# A nanobody against a Holdemanella DUF3848 protein

How does a binder grip a surface that is both oily and acidic? This site on a DUF3848 domain-containing protein from Holdemanella mixes aromatic rings and methionines, which favor burial, with carboxylates, which need water or a polar partner. The binder is a nanobody, numbered sequentially along its chain. All structures and outcomes here come from computer prediction, not measurement.

Target sequence: MKKKSKYRIRKNELRKFEKENKLTKKEKERLHMWVDAGHSAYDLQWLYQLREEEEFDELLSGLTDAQVNYVYSYCMNWDPIMEEPFFDYNRLDELDLDNLPTFEEEVDKEEEEPEIDLPF

Starting nanobody: QVQLVESGGGLVQAGGSLRLSCTASGRIDGNYLFAWFRQAPGKEREFLATVVWDVAFTYYMDSVKGRFTISRDKGKNTVYLQMDSLKPEDTAVYYCTARYIFFPGQRYWGQGTQVTVSS

Predicted complex (target, then binder):
Amino acid sequence: MKKKSKYRIRKNELRKFEKENKLTKKEKERLHMWVDAGHSAYDLQWLYQLREEEEFDELLSGLTDAQVNYVYSYCMNWDPIMEEPFFDYNRLDELDLDNLPTFEEEVDKEEEEPEIDLPF
Amino acid sequence: QVQLVESGGGLVQAGGSLRLSCTASGRIDGNYLFAWFRQAPGKEREFLATVVWDVAFTYYMDSVKGRFTISRDKGKNTVYLQMDSLKPEDTAVYYCTARYIFFPGQRYWGQGTQVTVSS
Repeated sequence: MKKKSKYRIRKNELRKFEKENKLTKKEKERLHMWVDAGHSAYDLQWLYQLREEEEFDELLSGLTDAQVNYVYSYCMNWDPIMEEPFFDYNRLDELDLDNLPTFEEEVDKEEEEPEIDLPF
Repeated sequence: QVQLVESGGGLVQAGGSLRLSCTASGRIDGNYLFAWFRQAPGKEREFLATVVWDVAFTYYMDSVKGRFTISRDKGKNTVYLQMDSLKPEDTAVYYCTARYIFFPGQRYWGQGTQVTVSS
């Protein structure tokens, strides 16, 4: 397998890439965040990853917070080389998103910011 | 560019508690994964815990599960590591990191904050 080429993306190359691939406004925003984060690759492989993220967001849009957490719990896998978790799309393919368990709502306030309506 | 600033480190007795904070600059969209790593003298850096920014999903290494709690406050652009029941072997420099969850790319690192646990 060839290693991916990484180099700093020039401003004019970025504009050309956006025009040639007819990126939507949302896709441009995501690409700019990625470039601002210091990523220098912009080949078609990275463009496909951006579009996978857009499709992922839409796929989860109808799920409850508990169902989204279940999806992440199932799909998060361990990378033994990098020694950290990663999101495994192969595990996502195993889930039937239309048939996820229905969870009764229980909010874990100790782990998240409480939703408190205070006027102050 | 995402910039991360850690705070909350210090000297604490064994059995004590500390809360580390990691404040991110700029807007954080929901596909970021934040994590805490630590590095003790003479050892390699090790992953401790992670939180998915958008949905607050968390994952912990067994060595810290039950003692450490990672959380985030979207309103303050801040990730926390609550460390309880501290042991001398928890002495290390603690680093906050951030990266896009879906793109293997450059990970952002904070400057590190020293935690020293005395016996």

Each variant is compared with the reference, the best design so far. Every swap is in the binder.

## Phe57 to Trp and Tyr108 to Asp

If the budget covers only variants that improve binding, does Phe57 to Trp with Tyr108 to Asp qualify? It doesn't; predicted binding is flat.

In CDR2, Trp57 keeps the phenylalanine's contacts with target Tyr72, Ser73 and Met76 and adds a hydrogen bond to Ser73. In CDR3, Asp108 loses a faint contact with target Ala37. The pose shifts, so the separate effects are unclear. Neither swap is kept.

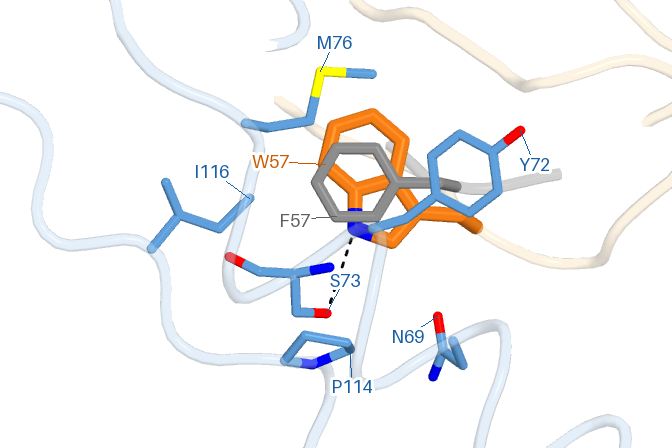
Phe57 to Trp near target Tyr72, Ser73 and Met76, with the old side chain gray, the new one orange and target residues blue. Throughout, dashed lines are the polar contacts of just the one model drawn; the description keeps to bonds found in a majority of the models.

## Tyr100 to His

Would you expect Tyr100 to His to help the binder engage the target? Yes, it is predicted to help.

This CDR3 tyrosine rests against target Met33 and Trp34. Histidine keeps only Trp34, and binder Ile101 loses target Tyr72. A smaller, more polar ring may fit better, but the contacts do not explain the gain. This variant becomes the reference.

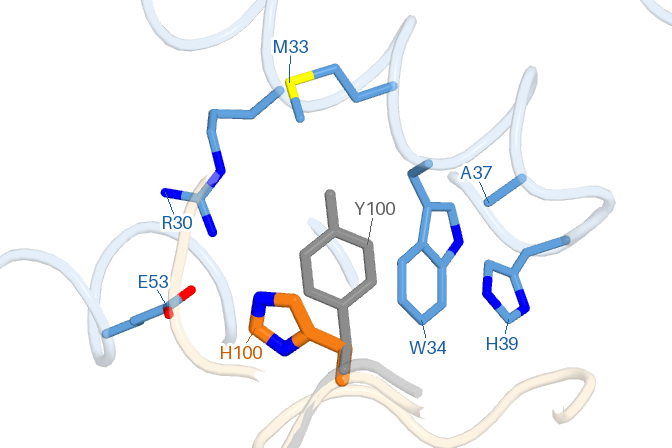
Tyr100 to His near target Met33, Trp34 and Glu53.

## Asp29 to Glu

Imagine a binder that differs from the reference only by Asp29 to Glu. How would its affinity compare? Predicted affinity is roughly unchanged.

The CDR1 aspartate lies against target Met33, which the longer glutamate only grazes, and binder Phe103 loses target Trp46. Neither contact seems essential. Asp29 stays.

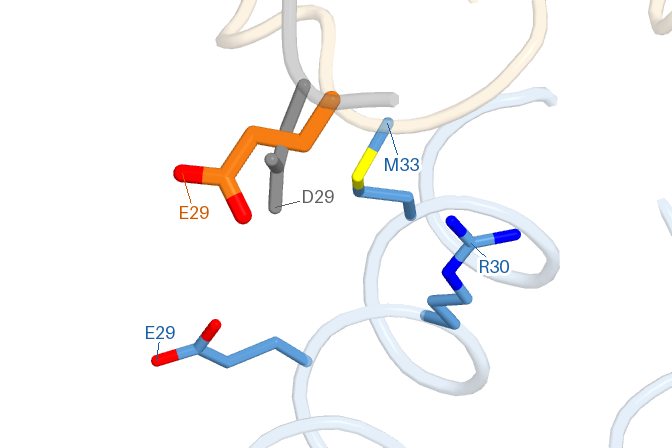
Asp29 to Glu near target Arg30 and Met33.

## Phe103 to Ser

Suppose someone claims that Phe103 to Ser makes a better binder. Do you agree? No, it is predicted to be about equal.

In CDR3, Phe103 contacts target Trp34, Trp46, Gln49 and Leu50, while serine merely brushes Arg30 and Gln49. A well-surrounded ring can apparently contribute little overall. The reference stands.

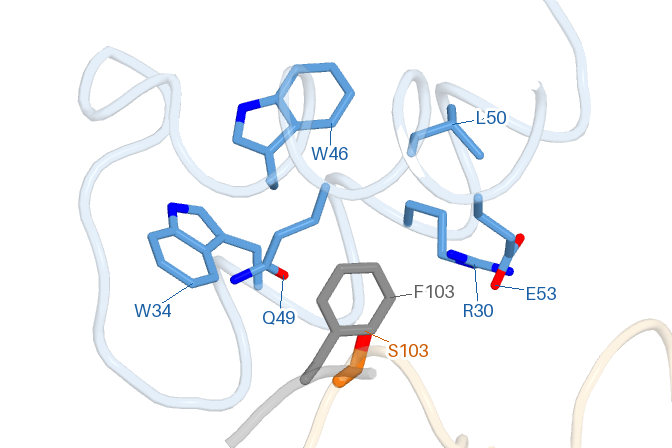
Phe103 to Ser near target Trp34, Trp46, Gln49 and Leu50.

## Arg99 to Met

Does Arg99 to Met earn a place in a budget reserved for improvements? It doesn't; computed binding stays level.

This CDR3 arginine forms a salt bridge with target Glu84 and a hydrogen bond to the backbone of target Pro85. Methionine makes neither and only skims Pro85. Perhaps those bonds barely repay the cost of taking charged groups out of water. Arg99 stays.

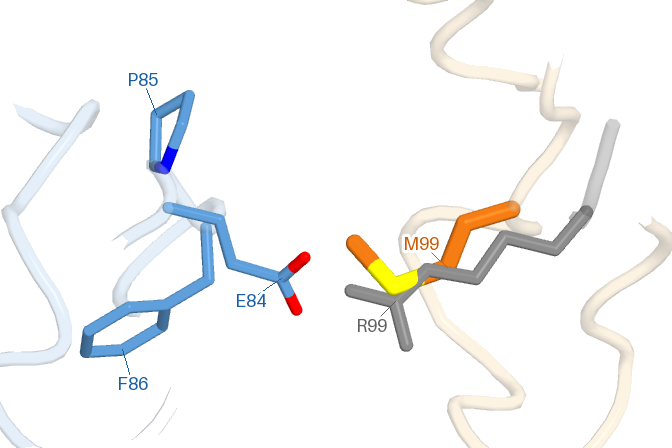
Arg99 to Met near target Glu84 and Pro85.

## Arg107 to Tyr

Should Arg107 to Tyr help the binder engage? No, it is expected to hinder engagement.

Arg107, also in CDR3, makes its own salt bridge with target Glu84. Tyrosine leans against that glutamate without balancing its charge, which may be an unfavorable arrangement. The swap is dropped.

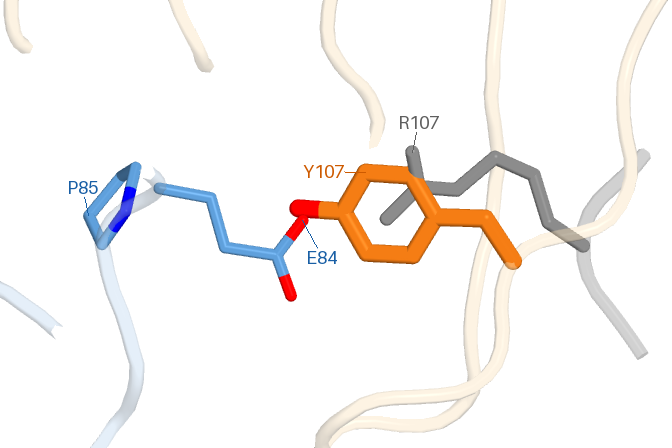
Arg107 to Tyr near target Glu84 and Pro85.

## Arg107 to Phe

How would affinity compare with Arg107 to Phe as the only change? Modelled affinity is comparable to the reference's.

Phenylalanine also gives up the bridge to target Glu84, and makes no lasting target contact. Elsewhere, binder Phe102 gains target Glu52 and binder Asp29 loses target Met33. Losing the bridge therefore cannot alone explain the tyrosine result; crowding the carboxylate may matter more. Arg107 stays.

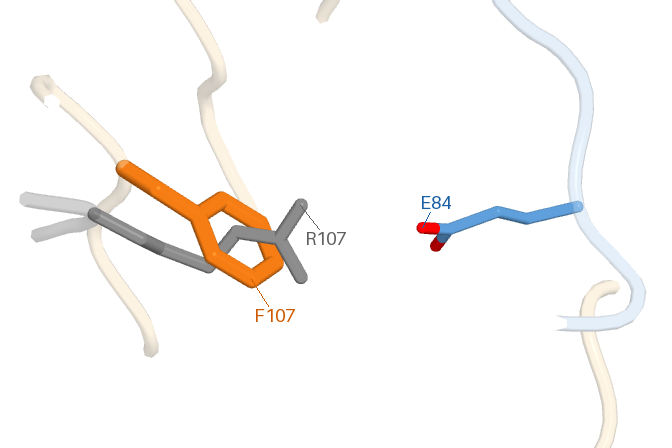
Arg107 to Phe near target Glu84.

## Phe57 to Asp

Is it fair to claim that Phe57 to Asp improves on the reference? No, it is predicted to bind far worse.

The phenylalanine lies on target Tyr72, Ser73 and Met76. With aspartate, no reliable pose emerges, so new contacts cannot be read. Since tryptophan was tolerated in a paired swap, this largely nonpolar patch probably wants a ring rather than a small charged group. Phe57 stays.

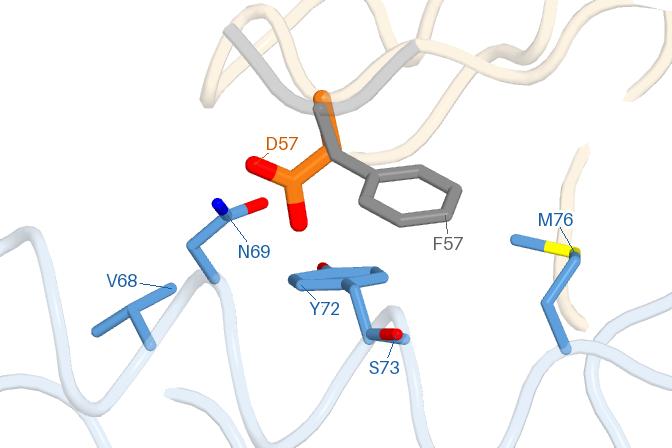
Phe57 to Asp, laid onto the earlier design's pose, near target Tyr72, Ser73 and Met76.

## Leu33 to Glu

With funds only for improvements, does Leu33 to Glu qualify? It doesn't; predicted binding goes down.

This CDR1 leucine lightly touches target Met76 and Pro85, while glutamate finds no stable partner. The lost contacts are faint, so leucine may also support the surrounding binder loops. It stays.

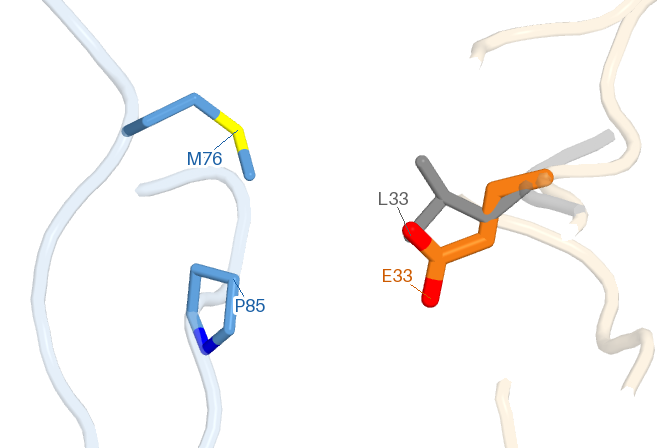
Leu33 to Glu near target Met76 and Pro85.

## Asn31 to Lys and Arg99 to Lys

Would you expect Asn31 to Lys together with Arg99 to Lys to help? Yes, the pair should help, according to the prediction.

In CDR1, Asn31 hydrogen-bonds to target Glu53. Lys31 makes a backbone hydrogen bond with Glu53, lies along Glu53 and Phe56, and forms a salt bridge with target Asp57. Lys99 keeps arginine's bonds to target Glu84 and Pro85. Binder His100 also gains target Gln49 and Glu53, while binder Phe103 leaves target Trp34 and Trp46.

Lysine's hydrocarbon stem and positive tip plausibly suit the ring and acids around position 31, but neither swap is tested alone. Both enter the new reference.

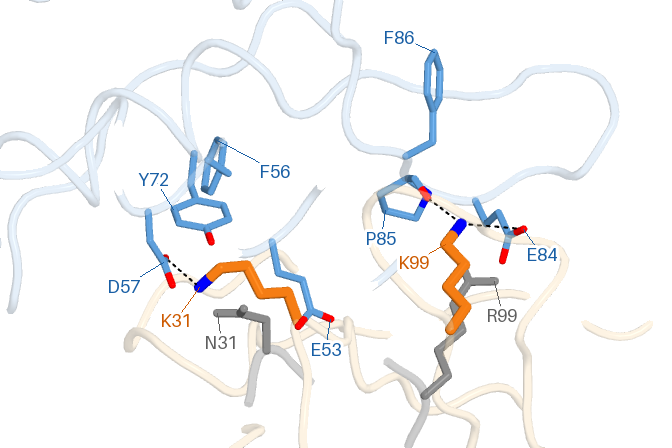
Asn31 to Lys and Arg99 to Lys, with target Glu53, Phe56, Asp57, Glu84 and Pro85.

## Ile101 to Ser

Picture the new reference with only Ile101 to Ser. What happens to affinity? Predicted affinity is lower.

The CDR3 isoleucine sits against target Phe87, and serine holds no contact. Binder Phe102 also loses Phe87, and binder Tyr59 moves from target Leu118 and Phe120 to Pro85. The branched nonpolar side chain probably helps seat the loop. Ile101 stays.

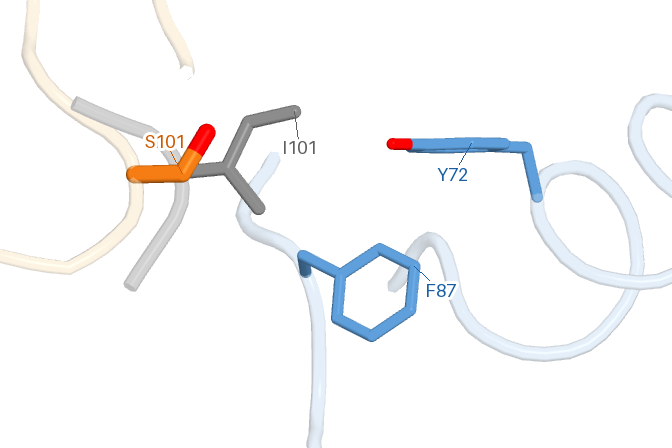
Ile101 to Ser near target Tyr72 and Phe87.

## Phe57 to Tyr and Ile101 to Ser

Would you agree that Phe57 to Tyr with Ile101 to Ser makes a better binder? No, predicted binding is worse.

Tyr57 keeps target Tyr72, Ser73 and Met76 but loses Leu118, which Phe57 reaches in this reference. Ser101 again loses target Phe87. The serine is harmful alone, so tyrosine need not be at fault, though it offers no rescue. Neither is kept.

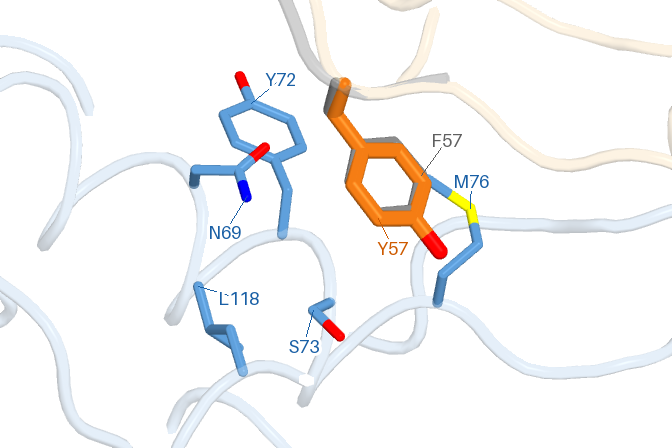
Phe57 to Tyr near target Tyr72, Ser73, Met76 and Leu118.

## Leu33 to Gly

Does Leu33 to Gly make the cut if only improvements are funded? It doesn't; computed binding falls.

Leu33 now rests on target Met76. Glycine removes that contact and the pose shifts, costing binder Lys99 its hydrogen bond to target Pro85. With the glutamate result, this suggests a need for nonpolar bulk here. Leu33 stays.

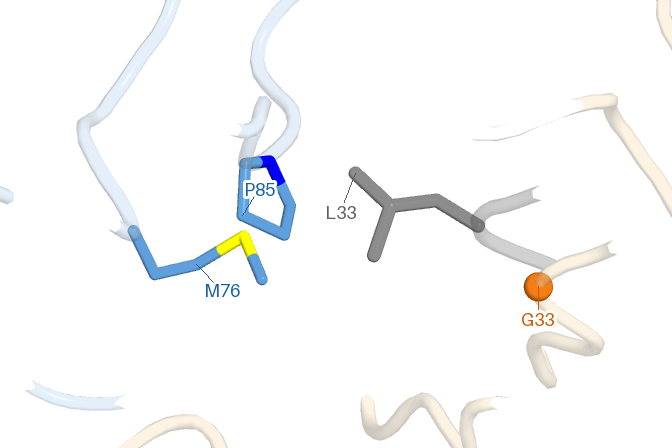
Leu33 to Gly near target Met76 and Pro85.

## Lys31 to Asn and Tyr32 to Gln

Should Lys31 to Asn with Tyr32 to Gln help engagement? No, the pair is predicted to hinder it severely.

Asn31 trades the salt bridge to target Asp57 for a hydrogen bond and loses target Glu53 and Phe56. Its CDR1 neighbor at 32 exchanges a faint contact with target Gln49 for one with Met33. The pose shifts, and binder Leu33 loses target Met76. Lost charge pairing and a reshaped loop may both contribute, but the swaps cannot be separated. Neither is kept.

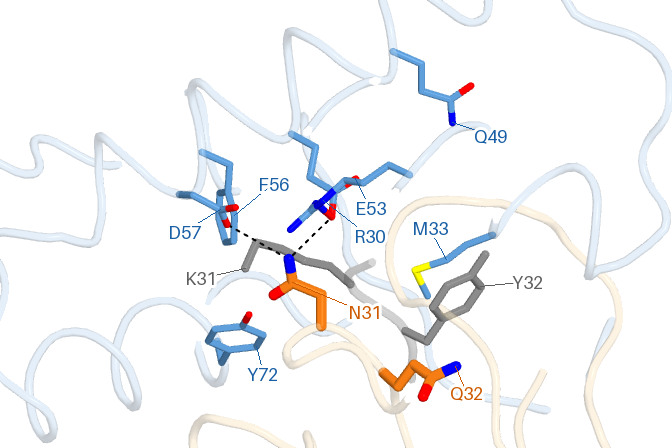
Lys31 to Asn and Tyr32 to Gln, with target Met33, Gln49, Glu53, Phe56 and Asp57.

## Tyr59 to Ser

If Tyr59 to Ser were the sole difference, how would affinity compare? Expected affinity is lower than the reference's.

This CDR2 ring meets Leu118 and Phe120 at the target's C-terminal end. Serine scarcely reaches Phe120, and probably leaves those nonpolar side chains too exposed. Tyr59 stays.

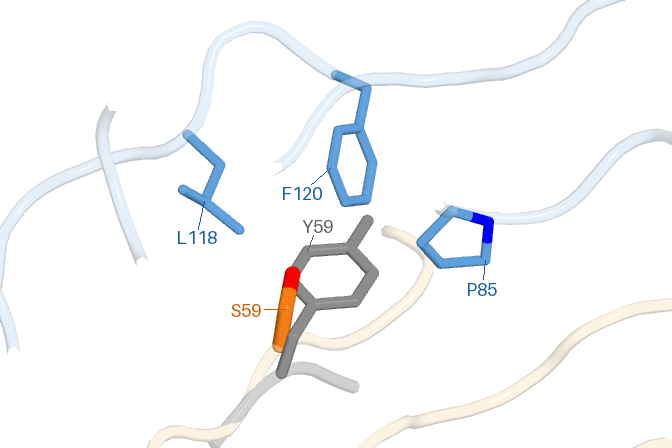
Tyr59 to Ser near target Pro85, Leu118 and Phe120.

## Val55 to Glu

Does the claim that Val55 to Glu improves the binder hold up? No, it is predicted to bind worse.

In CDR2, glutamate keeps valine's contacts with target Val68 and Tyr72 but brings a negative charge close to target Asp57. Repulsion is a likely cause. Binder Phe57 and Tyr59 also lose target Leu118 and Phe120, respectively. Val55 stays.

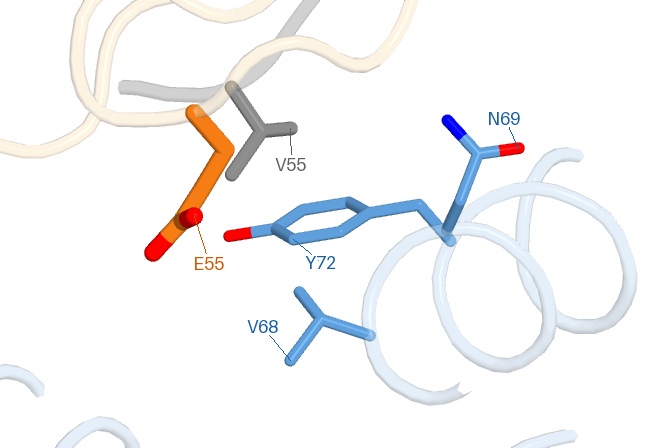
Val55 to Glu near target Val68, Asn69 and Tyr72.

## The resulting design

The best design carries Tyr100 to His, Asn31 to Lys and Arg99 to Lys. It is predicted to bind far better than the starting nanobody, with moderate confidence in the modelled interface.

Final nanobody: QVQLVESGGGLVQAGGSLRLSCTASGRIDGKYLFAWFRQAPGKEREFLATVVWDVAFTYYMDSVKGRFTISRDKGKNTVYLQMDSLKPEDTAVYYCTAKHIFFPGQRYWGQGTQVTVSS

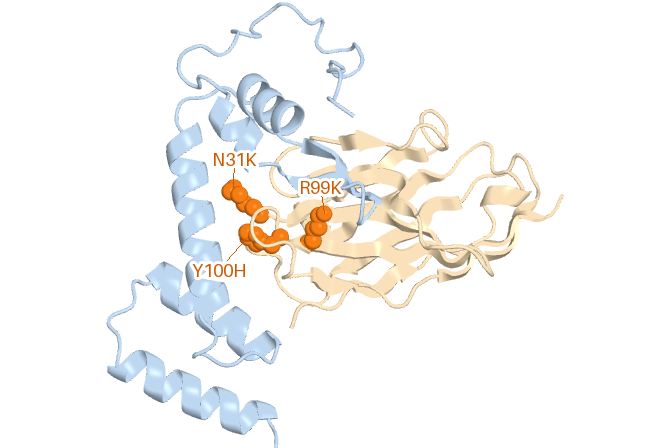
The final complex, with the target pale blue, the binder pale orange and the changed side chains as orange spheres.

## What does this target want from a binder?

The predictions favor a nonpolar core: a ring at binder position 57 over target Tyr72 and Met76, leucine at 33 beside Met76, isoleucine at 101 against target Phe87, and tyrosine at 59 against target Leu118 and Phe120. Binder Phe102 also makes broad contact, though no swap tests it.

Around the acids, they favor histidine over tyrosine at binder position 100, which finally hydrogen-bonds to target Glu53. They also favor the lysine pair at 31 and 99, which reach target Asp57 and Glu84. Binder positions 29 and 103 look more forgiving, and either salt bridge to Glu84 can be lost singly without a predicted penalty.

The predictions argue against acids at binder positions 33, 55 and 57, tiny side chains at 33, 59 and 101, tyrosine at 107, and replacing Lys31 and Tyr32 together with amides.